Shaping a minibinder against a bacterial YopX domain

The surface we are looking at is a patchwork of loops, short helices and strands on a bacterial YopX domain-containing protein. It mixes hydrophobic side chains with acidic ones and stretches of exposed backbone, and a helical minibinder of 68 residues lies across it.

The target sequence is: MQLKDFDFRLWHNLSECFVEIRGGFLTANGKDEIVFEKSLIVPIDDENAEIELWSGFYDSKGTKLYEGDIVKYDSKTAPLVVVFERNTFYIIDTSIEKDLQVDCGTRLQCIYERSNGYKDNTIECVEVIGNIHENADLLKKRKSAYQM

The binder starts as: MSKIVEEFMSTFPGKNIMSKLKGASDERESERLYNIFKKLFVEFADEVEGLSEEEAEKIFDEFMKENL

Computed backbone of the complex, before any changes:
């Protein structure tokens, strides 16, 4: 992976926001500090800092798909969540039993390969509608798949 | 009867059944996945129509036999 192809976002639980990274750098000693928005310094072992990786894919509108994104996969399915599991990215239905979610889920790579034949890493059938931090209400008690 | 299984097939788990079973690496993985989806259908059928486990399993197995 070249550095230009690497991306992520950072959620900070205490500040309850995504952190804008303006001057963050890694040092040669592996004791790195990512400088967040002016005065916030987050140690690499800060338990309140959650890294969410970019999947390498874009949604139908050109939005990057990150871990923790909430997406619409089909006009009739409930909202789904992007996760990193089994060394790859899936969309899963979080309303079913947790230990079954990945087995019943779909890899982003599989959806991409079926959608348009490998251009621009765009998945035409997926649209980001929020994320698990700011839009958790999209996943809350609406009718489960079992009650439809 | 076929309506309840068709309703399940419109859910996200249900939409994935055929691709996941066809993508299984071997017969053991195929059986494992089949049983997971059957379990989910049994729970769905109980919640939506109150079907017994035995009746729901019959419906699922018959539908899958006709569509695999």
């Amino acid at each position: 992976m070249q550095l230009k192809d690497f991306d992520f976002r950072l959620w900070h639980n205490l500040s309850e926001c995504f952190v804008e990274i303006r001057g963050g750098f890694l040092t040669a000693n592996g004791k790195d500090e990512i400088v967040f928005e002016k005065s916030l310094i987050v140690p690499i072992d800060d338990e309140n800092a959650e890294i969410e990786l970019w999947s390498g894919f874009y949604d139908s509108k050109g939005t990057k798909l990150y871990e923790g994104d909430i997406v619409k996969y089909d006009s009739k399915t409930a909202p789904l969540v992007v996760v990193f599991e089994r060394n790859t990215f899936y969309i899963i239905d979080t309303s079913i039993e947790k230990d079954l979610q990945v087995d019943c889920g779909t890899r982003l790579q599989c959806i991409y390969e079926r959608s348009n034949g490998y251009k621009d890493n765009t998945i035409e059938c997926v649209e980001v509608i929020g994320n698990i931090h700011e839009n958790a209400d999209l996943l809350k008690k609406r009718k489960s798949a079992y009650q439809m | 009867m076929s309506k309840i299984v068709e309703e399940f097939m419109s859910t996200f788990p249900g939409k994935n059944i055929m691709s996941k079973l066809k993508g299984a690496s071997d017969e053991r993985e195929s059986e494992r996945l089949y049983n997971i989806f059957k379990k989910l259908f049994v729970e769905f059928a109980d919640e939506v129509e109150g079907l017994s486990e035995e009746e729901a399993e019959k419906i699922f197995d018959e539908f899958m036999k006709e569509n695999l």

Every structure and binding effect here is computed; nothing has been measured.

At the outset, the binder's second helix sits by the target's Tyr73, Leu80, Ile91 and the stretch from Asp103 to Thr106. Its third helix crosses the target's Ile96, Glu97 and Leu100. Each candidate is built from, and compared with, the best design so far, which we call the parent sequence.

We begin with S52P. The binder's Ser52 lies in a loop and makes no lasting contact with the target. Predicted affinity is essentially unchanged. Proline stays clear of the target too, and although the binder's Glu29 now comes near the like-charged target Asp103, there is no evident cost. We keep the serine.

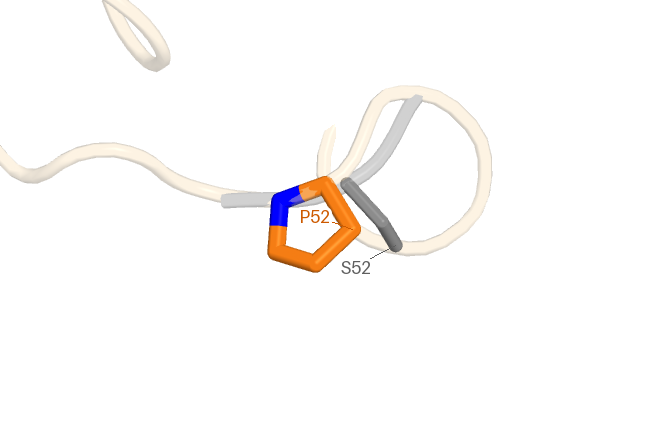
The S52P site, with no target residue close enough to draw; in these close-ups the old side chain is gray, the new one orange and target residues blue. Throughout, dashed lines are the polar contacts of just the one model drawn; a bond that most other predictions lack is treated as absent in the text.

Next is K20W+E47H. The binder's Lys20, on the second helix, hydrogen-bonds to the backbone of target Asp103 and Gly105, while Glu47, on the third, just grazes target Ser144. This candidate is inferior by the score, and its placement is too uncertain to read contacts from. Tryptophan probably cannot replace an amine that donates to several backbone oxygens, though the histidine may contribute.

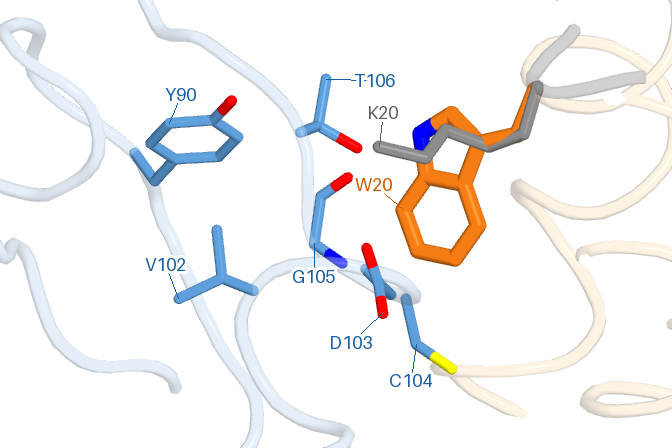
K20W laid onto the parent's pose, near target Tyr90 and Val102 through Thr106.

In P13K+F37Y, we change the binder's Pro13, which rests against target Ile96, and Phe37, which leans on target Cys104. The modelled interaction gets weaker, with no reliable binding geometry. Both edits bring polar groups to nonpolar contacts, a plausible cost that we cannot divide between them.

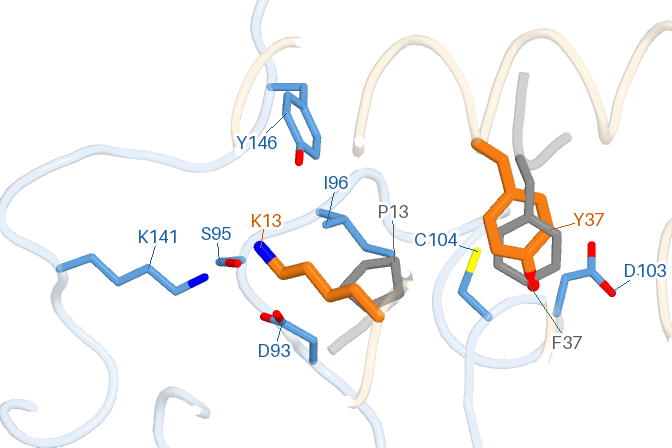
P13K+F37Y, with target residues including Ile96, Asp103 and Cys104.

Now consider I36V+E43D, both on the third helix. The binder's Ile36 touches target Leu100 and Asp103, and Glu43 sits near the like-charged target Glu97. Predicted affinity increases, and this becomes the parent sequence. Val36 holds on to Leu100, Asp43 remains near Glu97, and the second helix actually sheds contacts with target Thr77, Ile92 and Ile96. Shorter side chains may let the third helix settle more comfortably, but the contacts do not explain the gain or assign it to either edit.

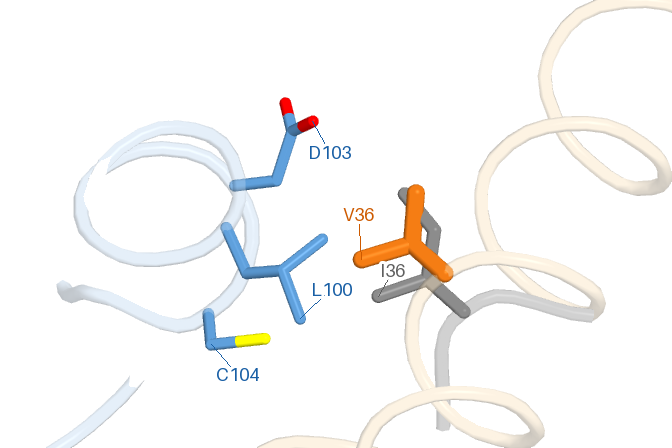
I36V beside target Leu100, Asp103 and Cys104.

With S10Y+K20R, we alter the binder's Ser10, a first-helix residue that only brushes target Thr77, and the backbone-binding Lys20. The candidate is far inferior by the score and cannot be placed with confidence. Arginine keeps the charge, but its broad, flat tip may fit the backbone oxygens poorly; the bulky tyrosine could also be responsible.

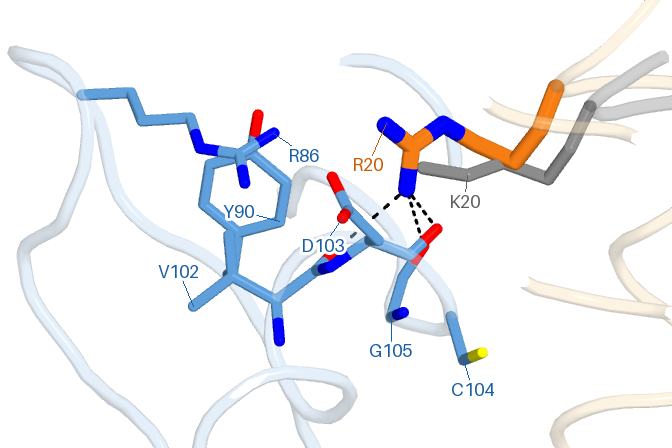
K20R among target residues including Val102, Asp103 and Gly105.

F12L+L33N takes us to the binder's Phe12, nestled among target Tyr73, Leu80, Ile91 and Gly105, and to Leu33, which lies against target Asp103. Predicted affinity decreases sharply, and no dependable pose emerges. Leucine likely underfills the space the ring occupied, while asparagine removes hydrophobic surface and is less suited to a helix. Either could account for the loss.

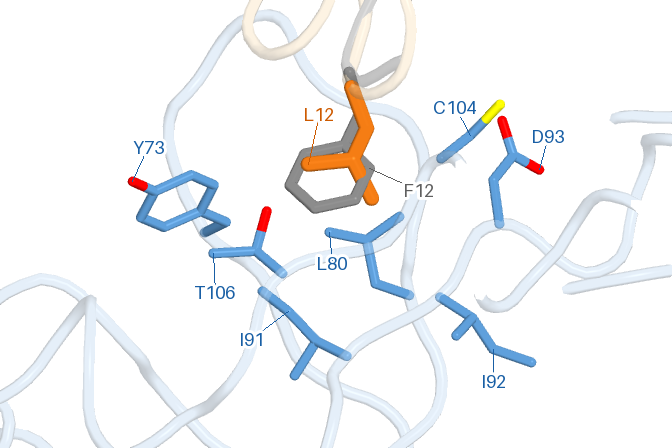
F12L with target residues including Tyr73, Leu80 and Ile91.

N16H is a single edit on the second helix. The binder's Asn16 hydrogen-bonds to the backbone of target Cys104 and to Thr106. Here the modelled interaction gets weaker, and the binder's position becomes uncertain. Histidine can form hydrogen bonds too, but its ring presumably cannot match the reach and angles of the small amide.

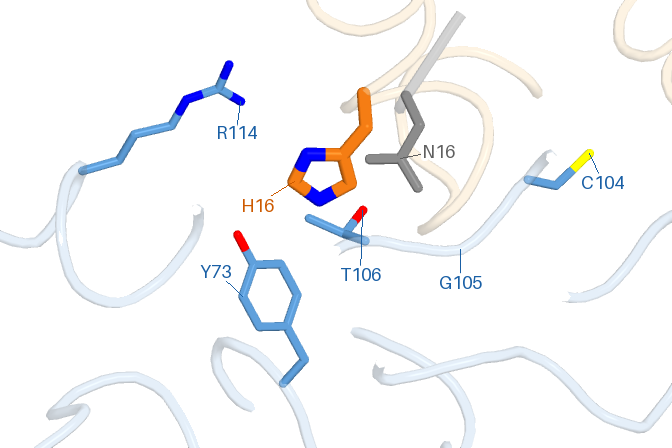
N16H near target Cys104, Gly105, Thr106 and Arg114.

R32Y+K39I replaces two charges on the third helix. The binder's Arg32 forms a salt bridge with target Asp103, though it also lies near the positive Arg86; Lys39 pairs with target Glu97 and touches Leu100. The result is inferior by the score, without a trustworthy pose. Neither replacement can form a salt bridge, which suggests that at least one of these pairings matters.

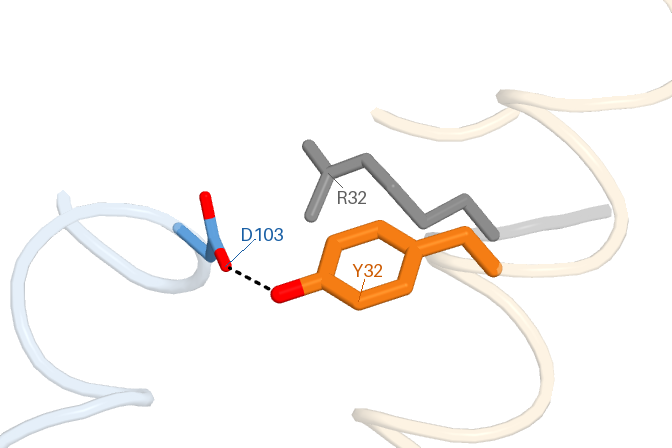
R32Y next to target Asp103.

Then comes F37L+L40F, which swaps two side chains on the same helix. The binder's Phe37 meets target Cys104, and Leu40 meets target Ile96 and Leu100. We see a large decrease in predicted affinity, and the docking is unresolved. The overall composition is identical, so where the bulk sits probably matters, though we cannot say which position objects.

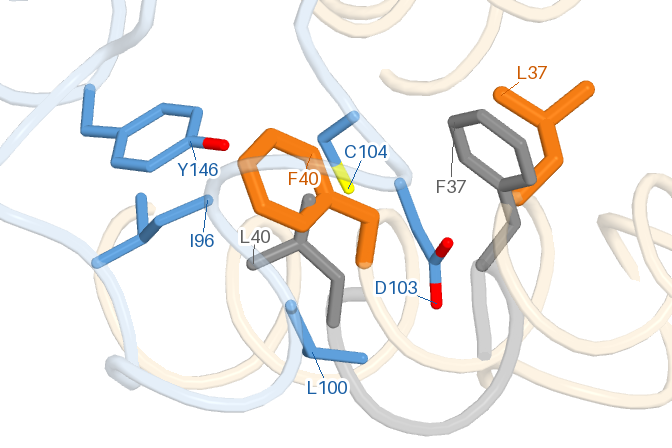
F37L+L40F with target residues including Ile96, Leu100 and Cys104.

In P13A+L40Y, the binder's Pro13 by now only skims target Asp93, Ile96 and Cys104, while Leu40 still lies against Ile96 and Leu100. The modelled interaction gets much stronger, and both edits enter the parent sequence. Ala13 settles against Cys104, and Tyr40 touches Ile96 and Cys104. The binder's Phe12 also gains contact with target Thr106, and Lys20 with the side of Asp103.

Alanine restores a backbone NH and may let the second helix seat more closely, while tyrosine offers a broad hydrophobic face. The edits share the credit. This also hints that a ring at position 40 was not in itself the previous candidate's problem.

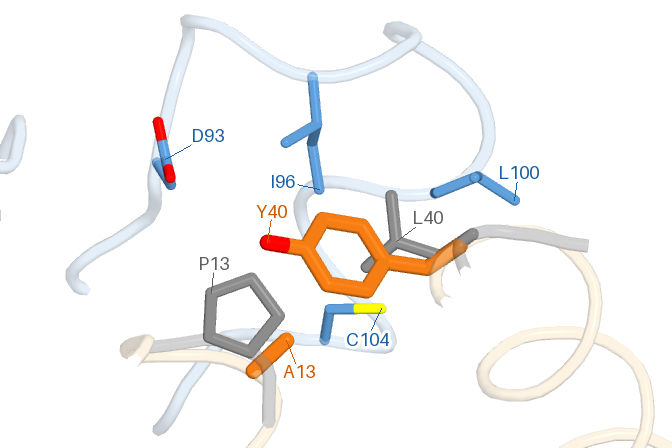
P13A+L40Y with target Asp93, Ile96, Leu100 and Cys104.

K15R changes the binder's Lys15, which lies along target Tyr73 and forms a salt bridge with Asp74. Predicted affinity decreases. Arginine keeps the bridge but loses Tyr73, and the binder's Asn16 and Lys20 give up their respective contacts with the Cys104 backbone and the side of Asp103. Charge alone seems insufficient; the larger tip may nudge the helix out of place.

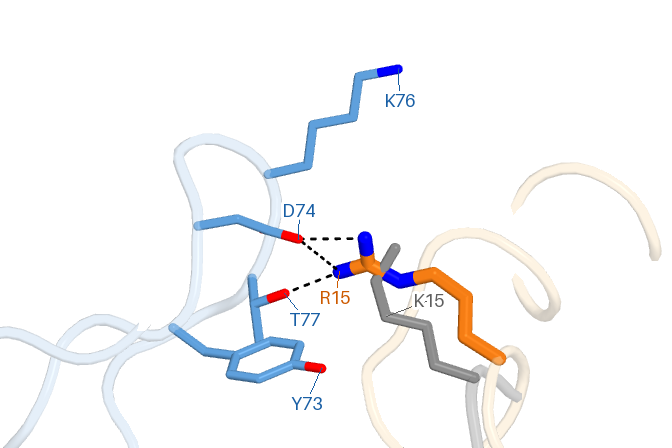
K15R beside target Tyr73, Asp74, Lys76 and Thr77.

For V36K+V48F, the binder's Val36 is in contact with target Leu100 and Asp103, whereas Val48 has no regular partner. By the score, the candidate is markedly inferior. Lys36 keeps Leu100, hydrogen-bonds to the backbone of target Asp99 and pairs with Asp103, and Phe48 grazes target Tyr146. Meanwhile the binder's Lys39 loses both Glu97 and Leu100, and Phe12 loses Thr106. The new lysine may displace its neighbour, or the phenylalanine may disturb the binder's fold.

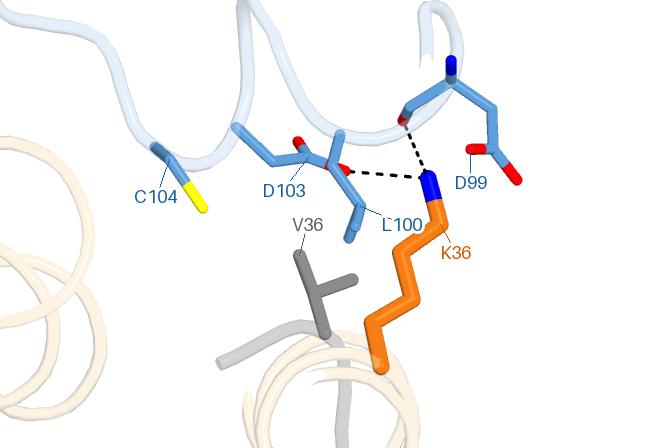
V36K with target Asp99, Leu100, Asp103 and Cys104.

Y34K edits a third-helix binder residue that does not consistently reach the target. The modelled interaction is about as strong as before. Lysine makes no steady contact either, so this position appears tolerant, and the parent sequence stands.

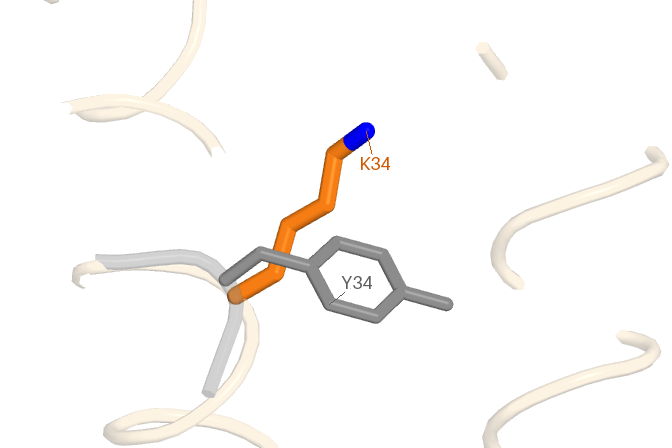
The Y34K site, with no target residue near enough to show.

L68Q changes the binder's last residue, a leucine with no stable target contact. Predicted affinity decreases steeply. Glutamine is just as uninvolved, yet the binder's Phe12 loses target Thr106 and Val36 loses target Leu100. Perhaps the leucine helps hold the helices together, but the interface offers no direct explanation.

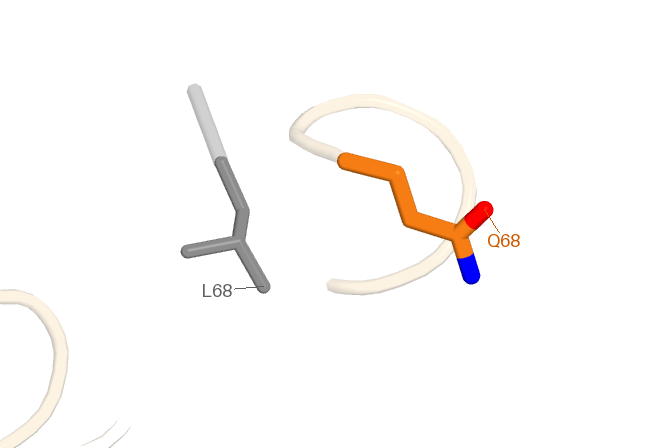
The L68Q site, with no target residue within drawing range.

K20Q+F37Y involves the binder's Lys20, bonded to the backbone of target Asp103 and Gly105, and Phe37, resting on target Cys104. The modelled interaction gets much weaker. Tyr37 keeps Cys104, while Gln20 keeps Gly105 and touches Thr106 but lets go of Asp103. The binder's Ala13 and Asn16 both lose Cys104, with Asn16 now bonding to target Arg114. Every replacement of Lys20 has appeared in a losing pair, which suggests its amine is valuable, though Tyr37 has also lost both times.

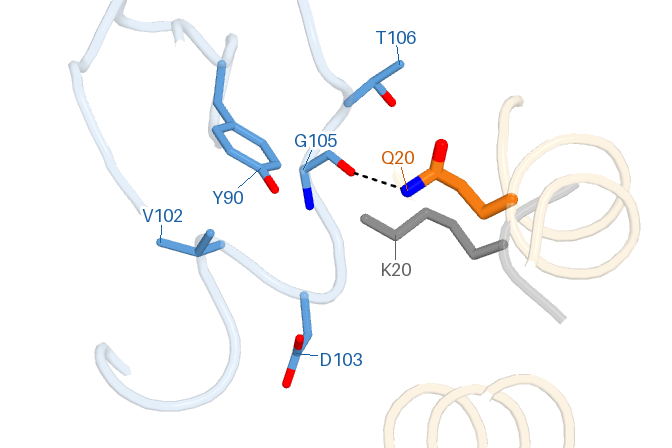
K20Q near target residues including Asp103, Gly105 and Thr106.

With K15Q+F44Y, we edit the binder's Lys15, partner of target Tyr73 and Asp74, and Phe44, which started against target Tyr146 but no longer touches it steadily. This candidate is greatly inferior by the score. Gln15 hydrogen-bonds to Tyr73 but has no salt bridge, Tyr44 finds no partner, and the binder's Ala13 loses target Cys104. New hydrogen bonds to target Thr77, Asp93 and Arg114 do not compensate. Together with the arginine result, this suggests position 15 needs both lysine's charge and its shape, although Tyr44 may share the blame.

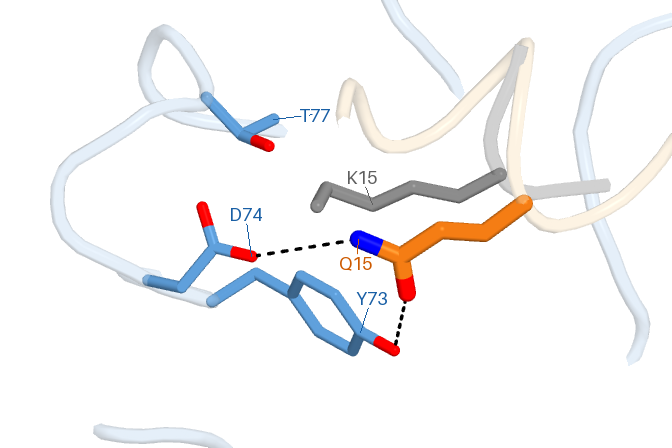
K15Q beside target Tyr73, Asp74 and Thr77.

E49D shortens an acidic side chain on the binder's third helix that has no persistent target contact. Predicted affinity holds about level. Aspartate keeps the charge and likewise stays off the interface, so we retain the glutamate.

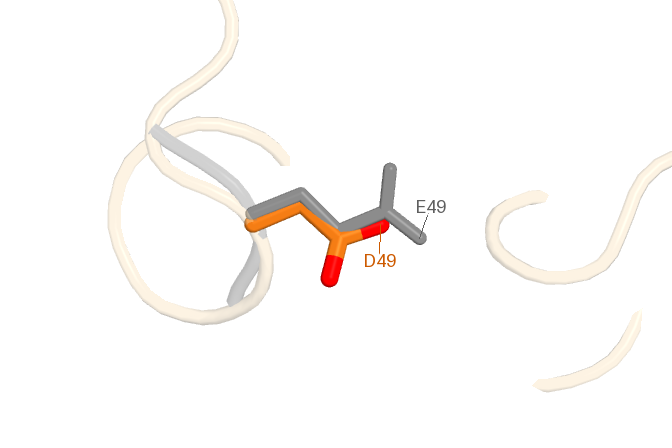
The E49D site, with no target residue close enough to appear.

F44L acts on the binder's Phe44 alone, still without a steady partner on the target. The candidate is superior by the score, and we carry it forward. Leucine makes no lasting target contact either, so the interface does not explain the gain. A smaller hydrophobic side chain may simply fit better within the binder.

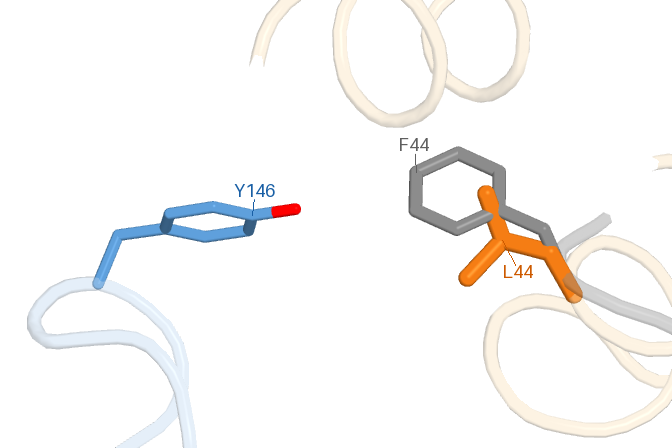
F44L near target Tyr146.

That last candidate is the best overall. It carries P13A+I36V+L40Y+E43D+F44L, its modelled interaction is much stronger than at the start, and its interface is predicted with confidence.

Its sequence is: MSKIVEEFMSTFAGKNIMSKLKGASDERESERLYNVFKKYFVDLADEVEGLSEEEAEKIFDEFMKENL

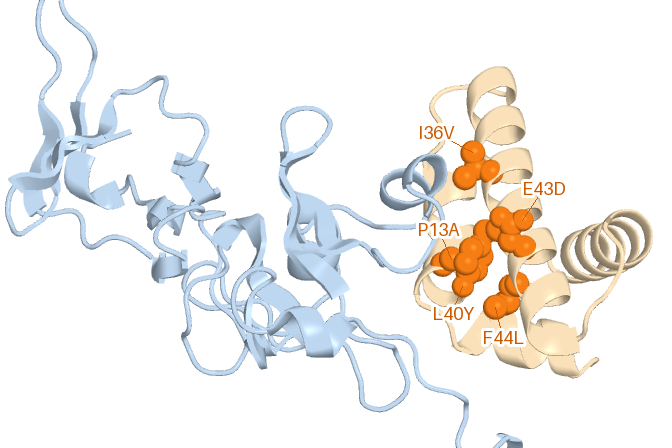
The whole final complex, with the target pale blue, the binder pale orange and side chains that differ from the start as orange spheres.

So what does this target want? On the binder's second helix, the predictions favor an aromatic Phe12 among target Tyr73, Leu80 and Ile91, and a small Ala13 against Cys104. They favor precisely shaped polar residues beside these: Lys15 for target Tyr73 and Asp74, Asn16 for the Cys104 backbone, and Lys20 for the backbone of Val102, Asp103 and Gly105.

On the third helix, they favor positive Arg32 and Lys39 opposite target Asp103 and Glu97. Hydrophobic contacts accompany them, with Leu33 by target Asp103, a compact Val36 on Leu100, Phe37 on Cys104 and a broad Tyr40 on Ile96. Many of these preferences come from paired edits, so they are less certain than those at positions 15 and 16.

The predictions argue against trading the second helix's lysines or asparagine for look-alikes, and against adding a salt bridge at the expense of established contacts. They also caution against treating residues off the interface as freely changeable, since they favor leucine at both 44 and 68, where the binder has no steady contact with the target.